# Substitutions in a minibinder against the HTH-type transcriptional regulator CymR

The target is the HTH-type transcriptional regulator CymR from Verrucomicrobiota.

Target sequence: MVLTRRSKYALRALIYLARVRGTGAVLIGEIAEKERIPKKFLEAILLELKNKGILESRRGKGGGYQLAESADKVMVGQIIRLMDGPIAPVRCVSPTAYAPCDDCPNEETCTIRVIMREIRAKICEVVDRTSLSDLVEREEQLRLAANRALSFDI

Starting binder sequence: GLSRKQRERLAFKVQEAISRVWEIGEELHELMEKYGADERSERILSRLMKIVKELFKIKHELLA

Predicted starting complex, target first:
């Protein structure tokens, strides 16, 4: 399973909004410029996130988008599912979008199904326990580490 | 009416459609960046993203 560009854009936009939280709502154009997301794709993403209660929009002067919830309550897996649908490497291990394989003779004894269930479980363990706040924190630590390397302090 | 399982099955099909339309939009956008945008390509891209927005709405209604 490959993370789509749609999910990557959504996560980049959300990380930005979490990072600048407290400065008021942010205009779409600012997000698009800062995160290098084509504006028309970003518009579709932000609208869906608003409709799902992740974002709220503000009208008028100081308008734009901002987080509707605390960043520590928004999970990466939640965003991936909103953008890309169920997290399942094959449909037969999806709890919400189940479908058998086209030519599966016996799902009960399928060893491929067993390993794909385990893969799904490990992916979910990571993405469902990683919040947007965790990503902002990790970004800051990566930035600090990069700055130390660039300062040529050995 | 439709069962929860039926609505979820349809919503997954809607999600597949979202992905297909989005991929068309991405390819068009890349071509516009490489060879130059014009009025027709901008209009088509706008229509594709409008379709994506409508498909998200349909998915939401199915899962409500």

Every structure and binding outcome here comes from computation rather than experiment.

## Candidate 1: alanine in place of Met49, isoleucine in place of Val52, glutamate in place of Phe56

The starting design is the first reference. On its second helix, Met49 rests against the target's Lys40 and Phe41, Val52 grazes Ala44, and Phe56 lies against Glu48.

For binding to the target, these substitutions are predicted to be very harmful. No reliable bound arrangement emerges. Lost nonpolar surface and a new negative charge near the target's Glu48 are plausible causes, though their effects cannot be separated.

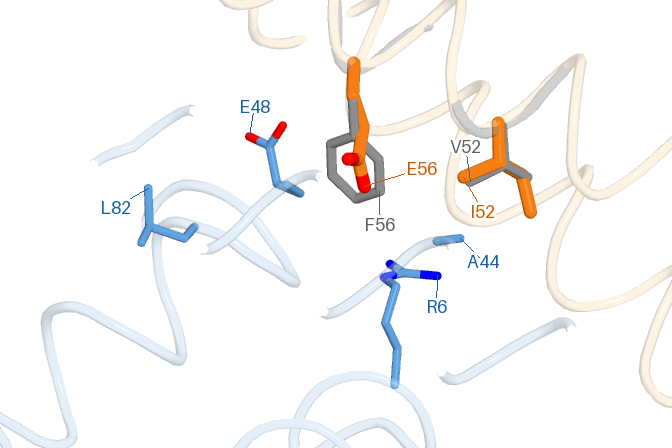
Glutamate in place of Phe56 and isoleucine in place of Val52, overlaid on the earlier pose near the target's Ala44 and Glu48, with old side chains gray, new ones orange and target residues blue. These views use one predicted model apiece and draw its polar contacts as dashes; only those that persist from model to model count as bonds in the text.

## Candidate 2: glycine in place of His60

Near the end of the second helix, His60 touches and hydrogen-bonds to the target's Lys52.

Carrying glycine here, the binder is predicted to bind better than the reference, and it becomes the new reference. Gly60 hardly reaches Lys52, but elsewhere the binder's Glu26 gains a salt bridge to the target's Arg5, and its Leu45 meets Phe41. The benefit may come from a small resettling of the whole interface.

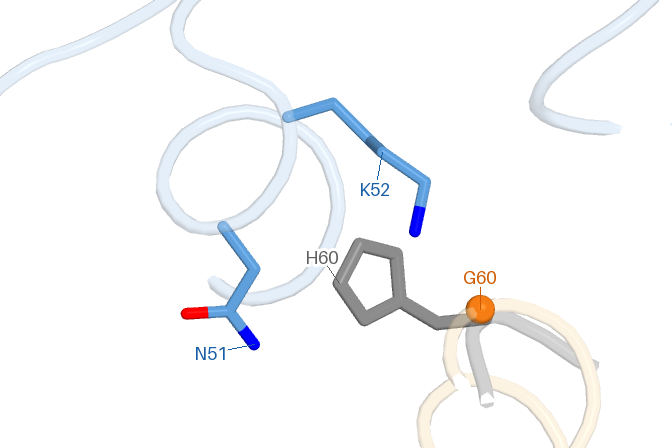
Glycine in place of His60, beside the target's Asn51 and Lys52.

## Candidate 3: proline in place of Glu26

Glu26, on the first helix, lies against the target's Arg5 and Phe41 and pairs its charge with Arg5.

The binder bearing proline falls far short of the reference in predicted binding. It cannot be placed on the target with confidence. Proline removes the charge and lacks the backbone amide hydrogen a helix needs, so both the contact and its scaffold may suffer.

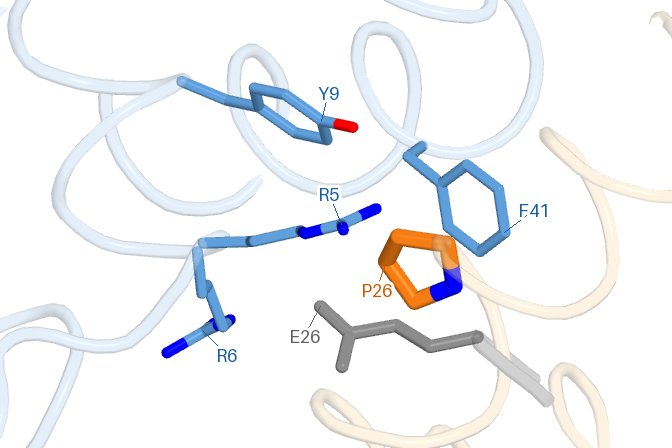
Proline in place of Glu26, with the target's Arg5, Arg6, Tyr9 and Phe41.

## Candidate 4: phenylalanine in place of Trp22

Trp22, also on the first helix, sits against the target's Arg6, Phe41 and Ile45.

The computed call on phenylalanine is far worse. Phe22 touches the same residues, but the salt bridge from the binder's Glu26 to Arg5 disappears. The smaller ring probably fills the site less completely and may shift the helix.

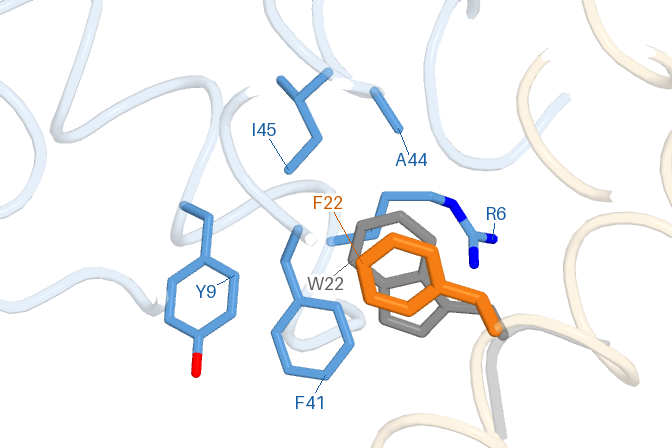
Phenylalanine in place of Trp22, among the target's Arg6, Phe41 and Ile45.

## Candidate 5: threonine in place of Glu26

Glu26 supplies the salt bridge to the target's Arg5 and a contact with Phe41.

For predicted binding, threonine is very harmful. Thr26 only brushes either residue. Short and uncharged, it appears to lack both the reach and the complementary charge of glutamate.

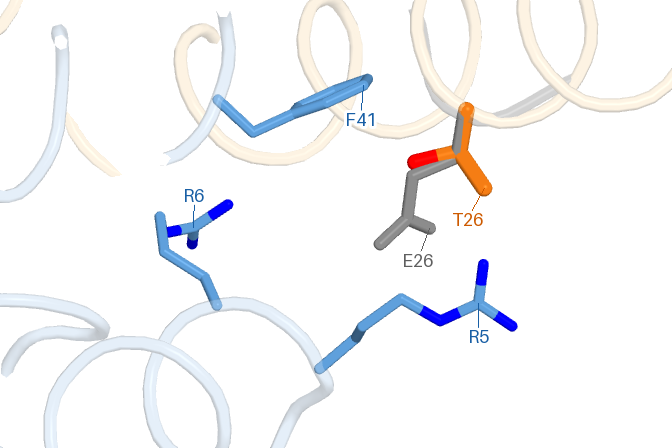
Threonine in place of Glu26, near the target's Arg5 and Phe41.

## Candidate 6: aspartate in place of Phe12

Phe12, early in the first helix, leans on the target's loop residues Pro86, Arg91 and Ala97.

Carrying aspartate, the binder is expected to bind much like the reference, which is kept. Asp12 loses Pro86 and Arg91 but stays against Ala97 and hydrogen-bonds to its backbone. The polar contact may offset the missing ring.

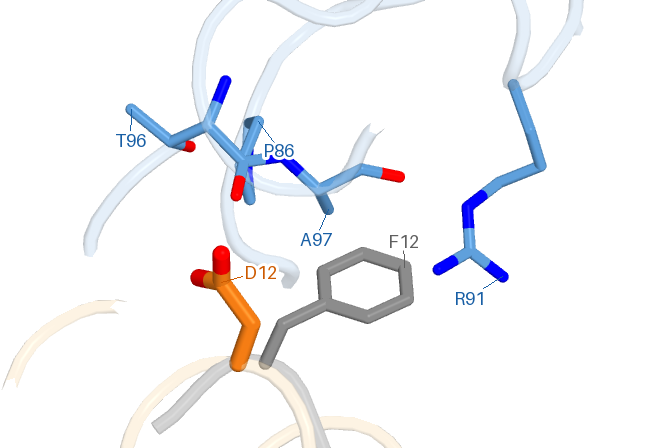
Aspartate in place of Phe12, with the target's Pro86, Arg91 and Ala97.

## Candidate 7: leucine in place of Phe12, tryptophan in place of Ser46, asparagine in place of Phe56

The binder's Phe12 covers the target's Pro86, Arg91 and Ala97, Ser46 hydrogen-bonds to Lys40, and Phe56 meets Glu48.

The binder bearing these substitutions underperforms the reference by a wide predicted margin, with no dependable model of the complex. Since position 12 tolerates even aspartate, crowding by Trp46 or loss of the Phe56 ring seems the likelier cause.

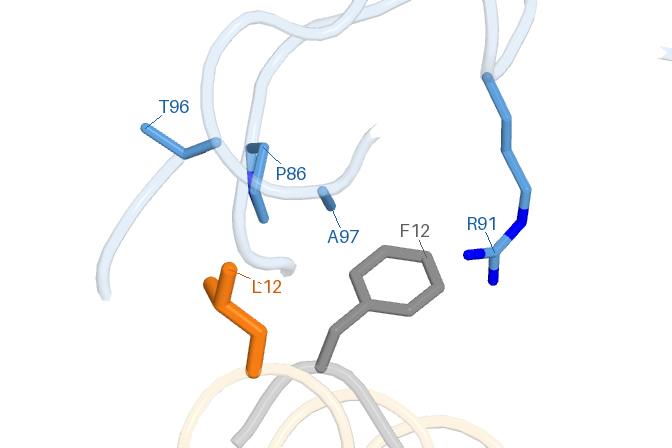
Leucine in place of Phe12, near the target's Pro86, Arg91 and Ala97.

## Candidate 8: aspartate in place of Ser46

Ser46, on the second helix, forms a hydrogen bond with the target's Lys40.

The predicted call on aspartate is no real difference, so serine stays. Asp46 lies against Lys40 and forms a salt bridge with it. Charged groups are costly to strip of water, which may leave this pair worth no more than the hydrogen bond it replaces.

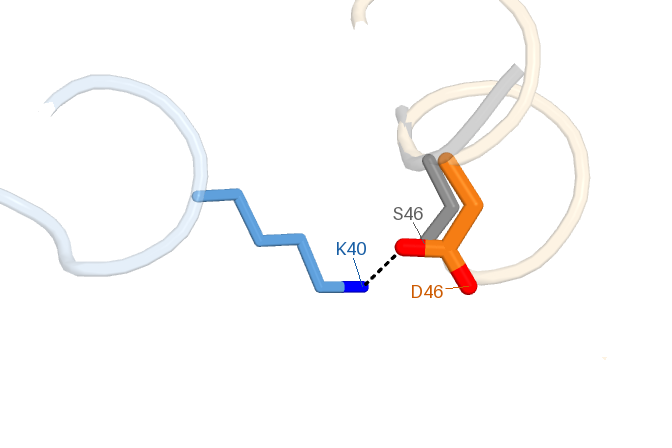
Aspartate in place of Ser46, beside the target's Lys40.

## Candidate 9: tyrosine in place of Phe12, methionine in place of Lys53, arginine in place of Gly60

In the reference, Phe12 touches the target's Pro86, Arg91 and Ala97. Lys53 runs along the target's Glu43, Ala44 and Leu47, and Gly60 is scarcely in contact with Lys52.

For modelled binding, the combination is inconsequential, and it is not retained. Tyr12 and Met53 keep their predecessors' partners, while Arg60 forms a salt bridge with the target's Glu48 and touches Asn51 and Lys52. These added contacts bring no net gain, although opposing effects could be cancelling.

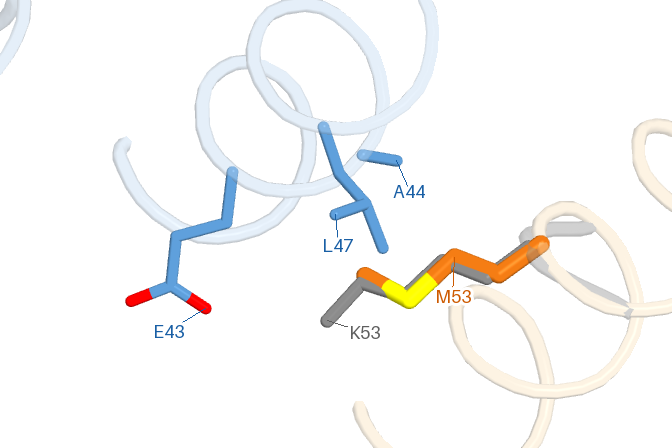
Methionine in place of Lys53, along the target's Glu43, Ala44 and Leu47.

## Candidate 10: asparagine in place of Glu8, glutamate in place of Arg9, tyrosine in place of Phe12

On the first helix, Glu8 skims the target's Thr96, Arg9 has no lasting partner, and Phe12 rests on Pro86, Arg91 and Ala97.

Carrying these substitutions, the binder is predicted to bind better than the reference, and all three go forward. Asn8 hydrogen-bonds to the backbone of Thr96, Glu9 forms a salt bridge with Arg91, and Tyr12 preserves the ring's contacts. The binder's Lys53 loses touch with the target's Glu43. The new polar links plausibly secure the loop, but no single substitution can take the credit.

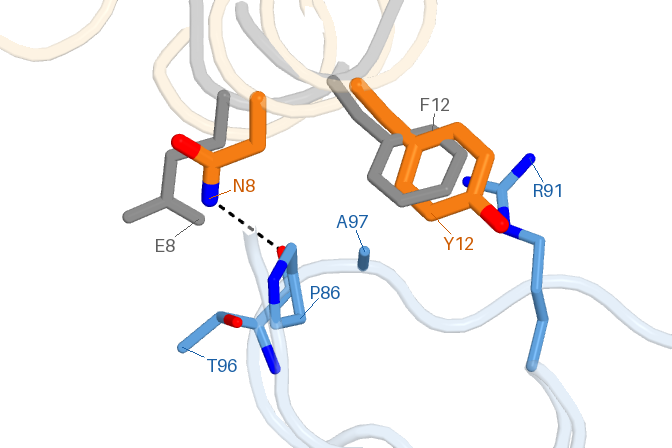
Tyrosine in place of Phe12 and asparagine in place of Glu8, with the target's Pro86, Arg91, Thr96 and Ala97.

## Candidate 11: asparagine in place of Lys53

Lys53 now contacts the target's Ala44 and Leu47.

The binder bearing asparagine outperforms the reference in the prediction and replaces it. Asn53 keeps both contacts and adds a hydrogen bond to the backbone of Ala44. The binder's Met49 also reaches Ala44, and its Phe56 reaches Met83. The compact amide may let the second helix sit more snugly.

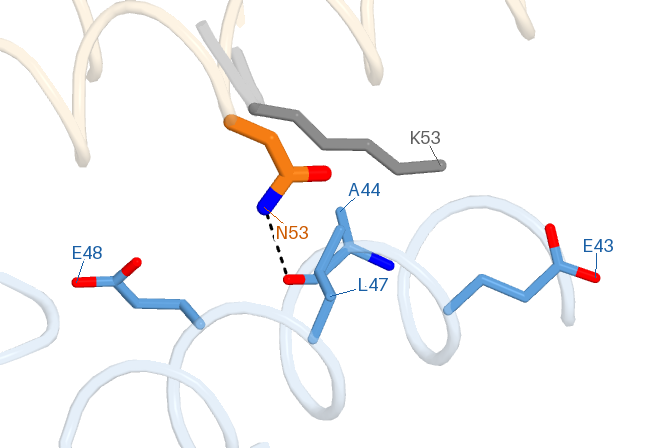
Asparagine in place of Lys53, near the target's Ala44 and Leu47.

## Candidate 12: arginine in place of Glu9, glutamine in place of Glu26, isoleucine in place of Leu45

The binder's Glu9 and Glu26 pair with the target's Arg91 and Arg5, respectively. Glu26 also touches Phe41, and Leu45 meets Lys40 and Phe41.

The computed call on this set is worse. Arg9 finds no stable partner, Gln26 touches Arg5 and Phe41 and hydrogen-bonds to the target's Tyr9, and Ile45 keeps the leucine's contacts. Loss of the salt bridges is the likeliest explanation.

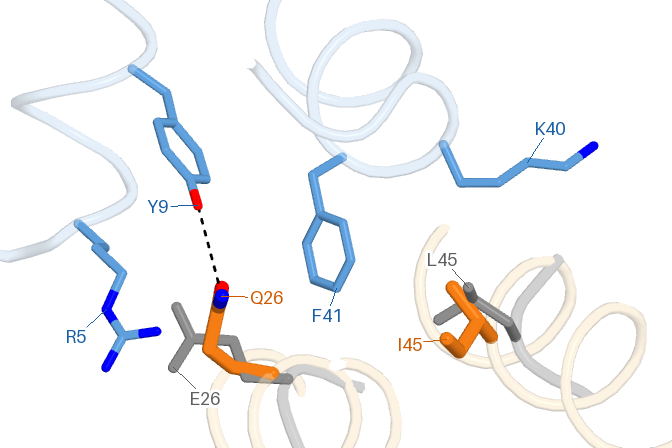
Glutamine in place of Glu26 and isoleucine in place of Leu45, with the target's Arg5, Tyr9, Lys40 and Phe41.

## Candidate 13: arginine in place of Glu9, methionine in place of Tyr12, tyrosine in place of Trp22

The binder's Glu9 pairs with the target's Arg91, Tyr12 covers Pro86, Arg91 and Ala97, and Trp22 meets Arg6, Phe41 and Ile45.

For binding, these substitutions are predicted to be severely harmful. Neither Arg9 nor Met12 holds Arg91, and Tyr22 no longer reaches Ile45. The result fits a need for the larger tryptophan ring, though releasing Arg91 may contribute.

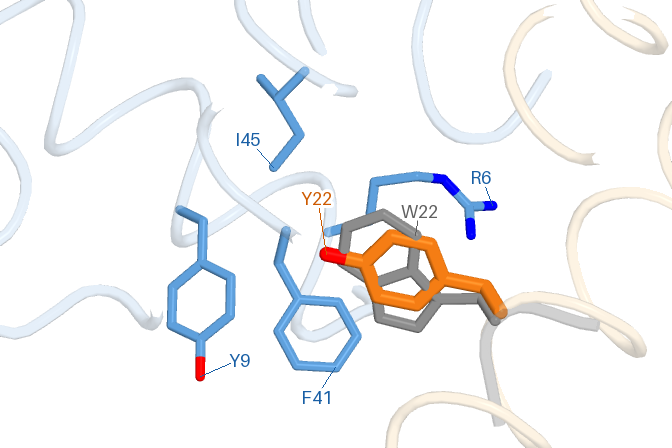
Tyrosine in place of Trp22, with the target's Arg6, Phe41 and Ile45.

## Candidate 14: tryptophan in place of Ser19, aspartate in place of Trp22, tyrosine in place of Met49

The binder's Ser19 hydrogen-bonds to the target's Arg6. Trp22 lies against Arg6, Phe41 and Ile45, and Met49 against Lys40, Phe41 and Ala44.

Carrying these substitutions, the binder is expected to bind far worse than the reference. Its position on the target becomes uncertain. Aspartate puts a small charged group on a largely nonpolar patch, and the new rings may crowd their surroundings.

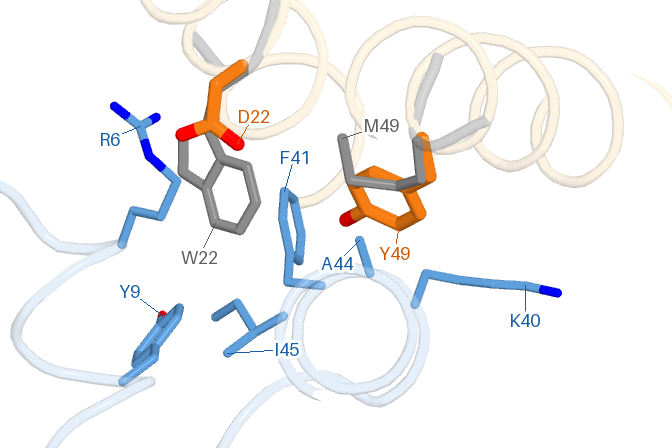
Aspartate in place of Trp22 and tyrosine in place of Met49, overlaid on the earlier pose near the target's Arg6, Lys40, Phe41 and Ile45.

## Candidate 15: serine in place of Gln15, glycine in place of Ser46, glutamine in place of Lys59

The binder's Gln15 hydrogen-bonds to the backbone of the target's Met83 and touches Asp84 and Gly85. Ser46 bonds to Lys40, and Lys59 to the backbone of Leu82.

The binder bearing these substitutions underperforms the reference in modelled binding. Ser15 bonds to the Asp84 backbone instead, while Gly46 and Gln59 make only glancing contact with Lys40 and Leu82. The shorter residues probably give up too much polar anchoring together.

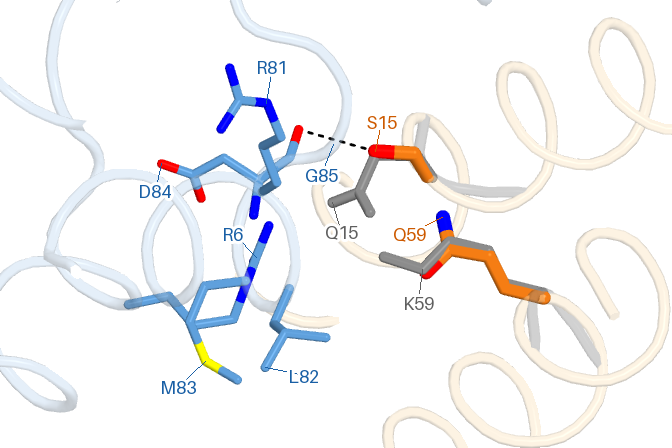
Serine in place of Gln15 and glutamine in place of Lys59, along the target's Leu82, Met83, Asp84 and Gly85.

## Candidate 16: alanine in place of Ser46, glutamine in place of Met49, glutamine in place of Phe56

Along the second helix, Ser46 bonds to the target's Lys40, Met49 touches Lys40, Phe41 and Ala44, and Phe56 touches Glu48 and Met83.

The predicted call here is far worse, and no trustworthy binding arrangement is found. Trading nonpolar side chains for amides while removing a hydroxyl probably weakens this helix's whole contact face.

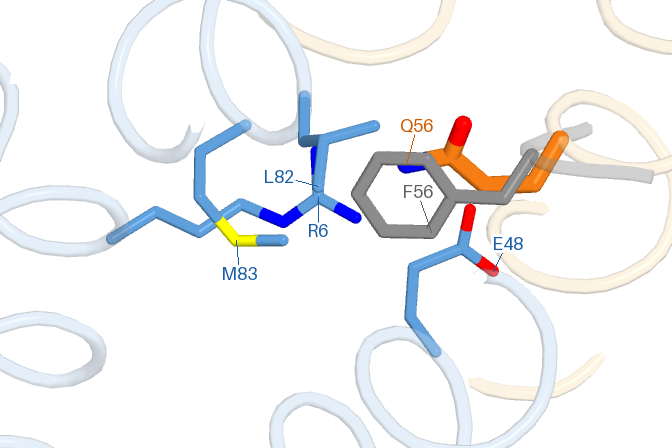
Glutamine in place of Phe56, near the target's Glu48, Leu82 and Met83.

## Candidate 17: tyrosine in place of His29

His29, late in the first helix, rests against the target's Pro38 and Phe41.

For predicted binding, tyrosine makes little difference, and histidine stays. Tyr29 touches the same residues, suggesting that either flat ring can cover this surface.

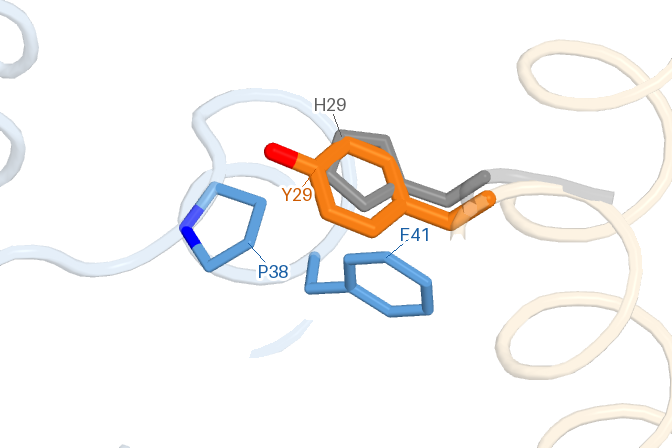
Tyrosine in place of His29, against the target's Pro38 and Phe41.

## Candidate 18: arginine in place of Glu26, alanine in place of Ser46, glutamine in place of Phe56

The binder's Glu26 pairs with the target's Arg5 and touches Phe41, Ser46 bonds to Lys40, and Phe56 meets Glu48 and Met83.

Carrying these substitutions, the binder is predicted to bind much worse than the reference. Arg26 brings positive charge close to Arg5, and Ala46 touches Lys40 without a hydrogen bond. Gln56 stays against Glu48 and bonds to the Leu82 backbone but loses Met83. The binder's Ser19 also releases Arg6. Charge repulsion is a likely contributor among these losses.

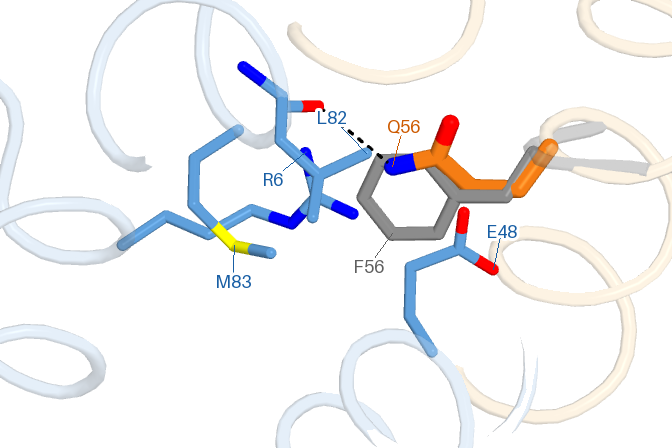
Glutamine in place of Phe56, with the target's Arg6, Glu48, Leu82 and Met83.

## Candidate 19: valine in place of Ser19

Ser19, one helical turn from the binder's Trp22, hydrogen-bonds to the target's Arg6.

The binder bearing valine underperforms the reference in the prediction. Val19 makes only faint contact with Arg6. Its side chain cannot accept a hydrogen bond, which probably accounts for the decline.

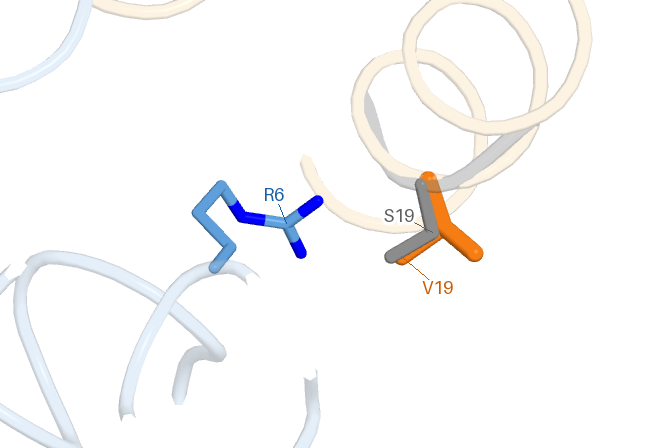
Valine in place of Ser19, beside the target's Arg6.

## The resulting design

Candidate 11 is the best overall. It carries asparagine in place of Glu8, glutamate in place of Arg9, tyrosine in place of Phe12, asparagine in place of Lys53 and glycine in place of His60. Its interface is modelled with confidence, and its predicted binding is far better than that of the starting design.

Final binder sequence: GLSRKQRNELAYKVQEAISRVWEIGEELHELMEKYGADERSERILSRLMKIVNELFKIKGELLA

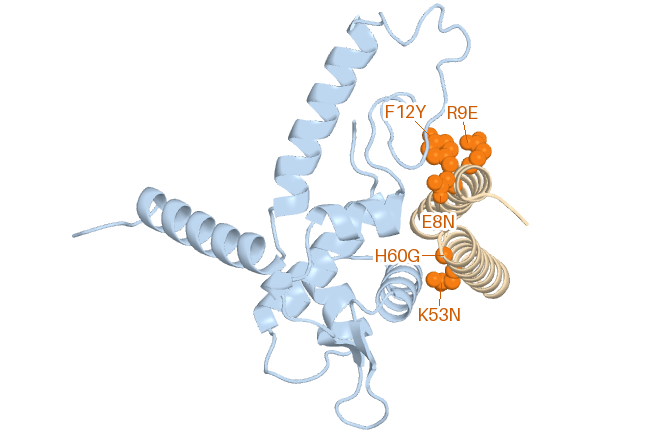
The final complex, with the target pale blue, the binder pale orange and side chains that differ from the start shown as orange spheres.

## What the target wants from a binder

On the binder's first helix, the predictions favor tryptophan at 22 against the target's Arg6, Phe41 and Ile45, glutamate at 26 opposite Arg5, and a small hydrogen-bonding residue at 19 for Arg6. Single substitutions support each of these. Asn8, Glu9 and Tyr12 are favored as a group at the target's loop around Arg91 and Thr96.

On the second helix, the predictions favor asparagine at 53, bonded to the target's Ala44 backbone, and glycine over histidine at 60. Nonpolar Met49 and Phe56 appear worth keeping, as do the binder's Gln15 and Lys59 with their bonds to the target's backbone, although these were changed only in combinations. There is some latitude at binder positions 12 (phenylalanine or aspartate), 29 (histidine or tyrosine) and 46 (serine or aspartate).

The predictions argue against a smaller side chain at 22, proline or loss of the negative charge at 26, a nonpolar residue at 19, and positive charges facing the target's Arg5 or Arg91.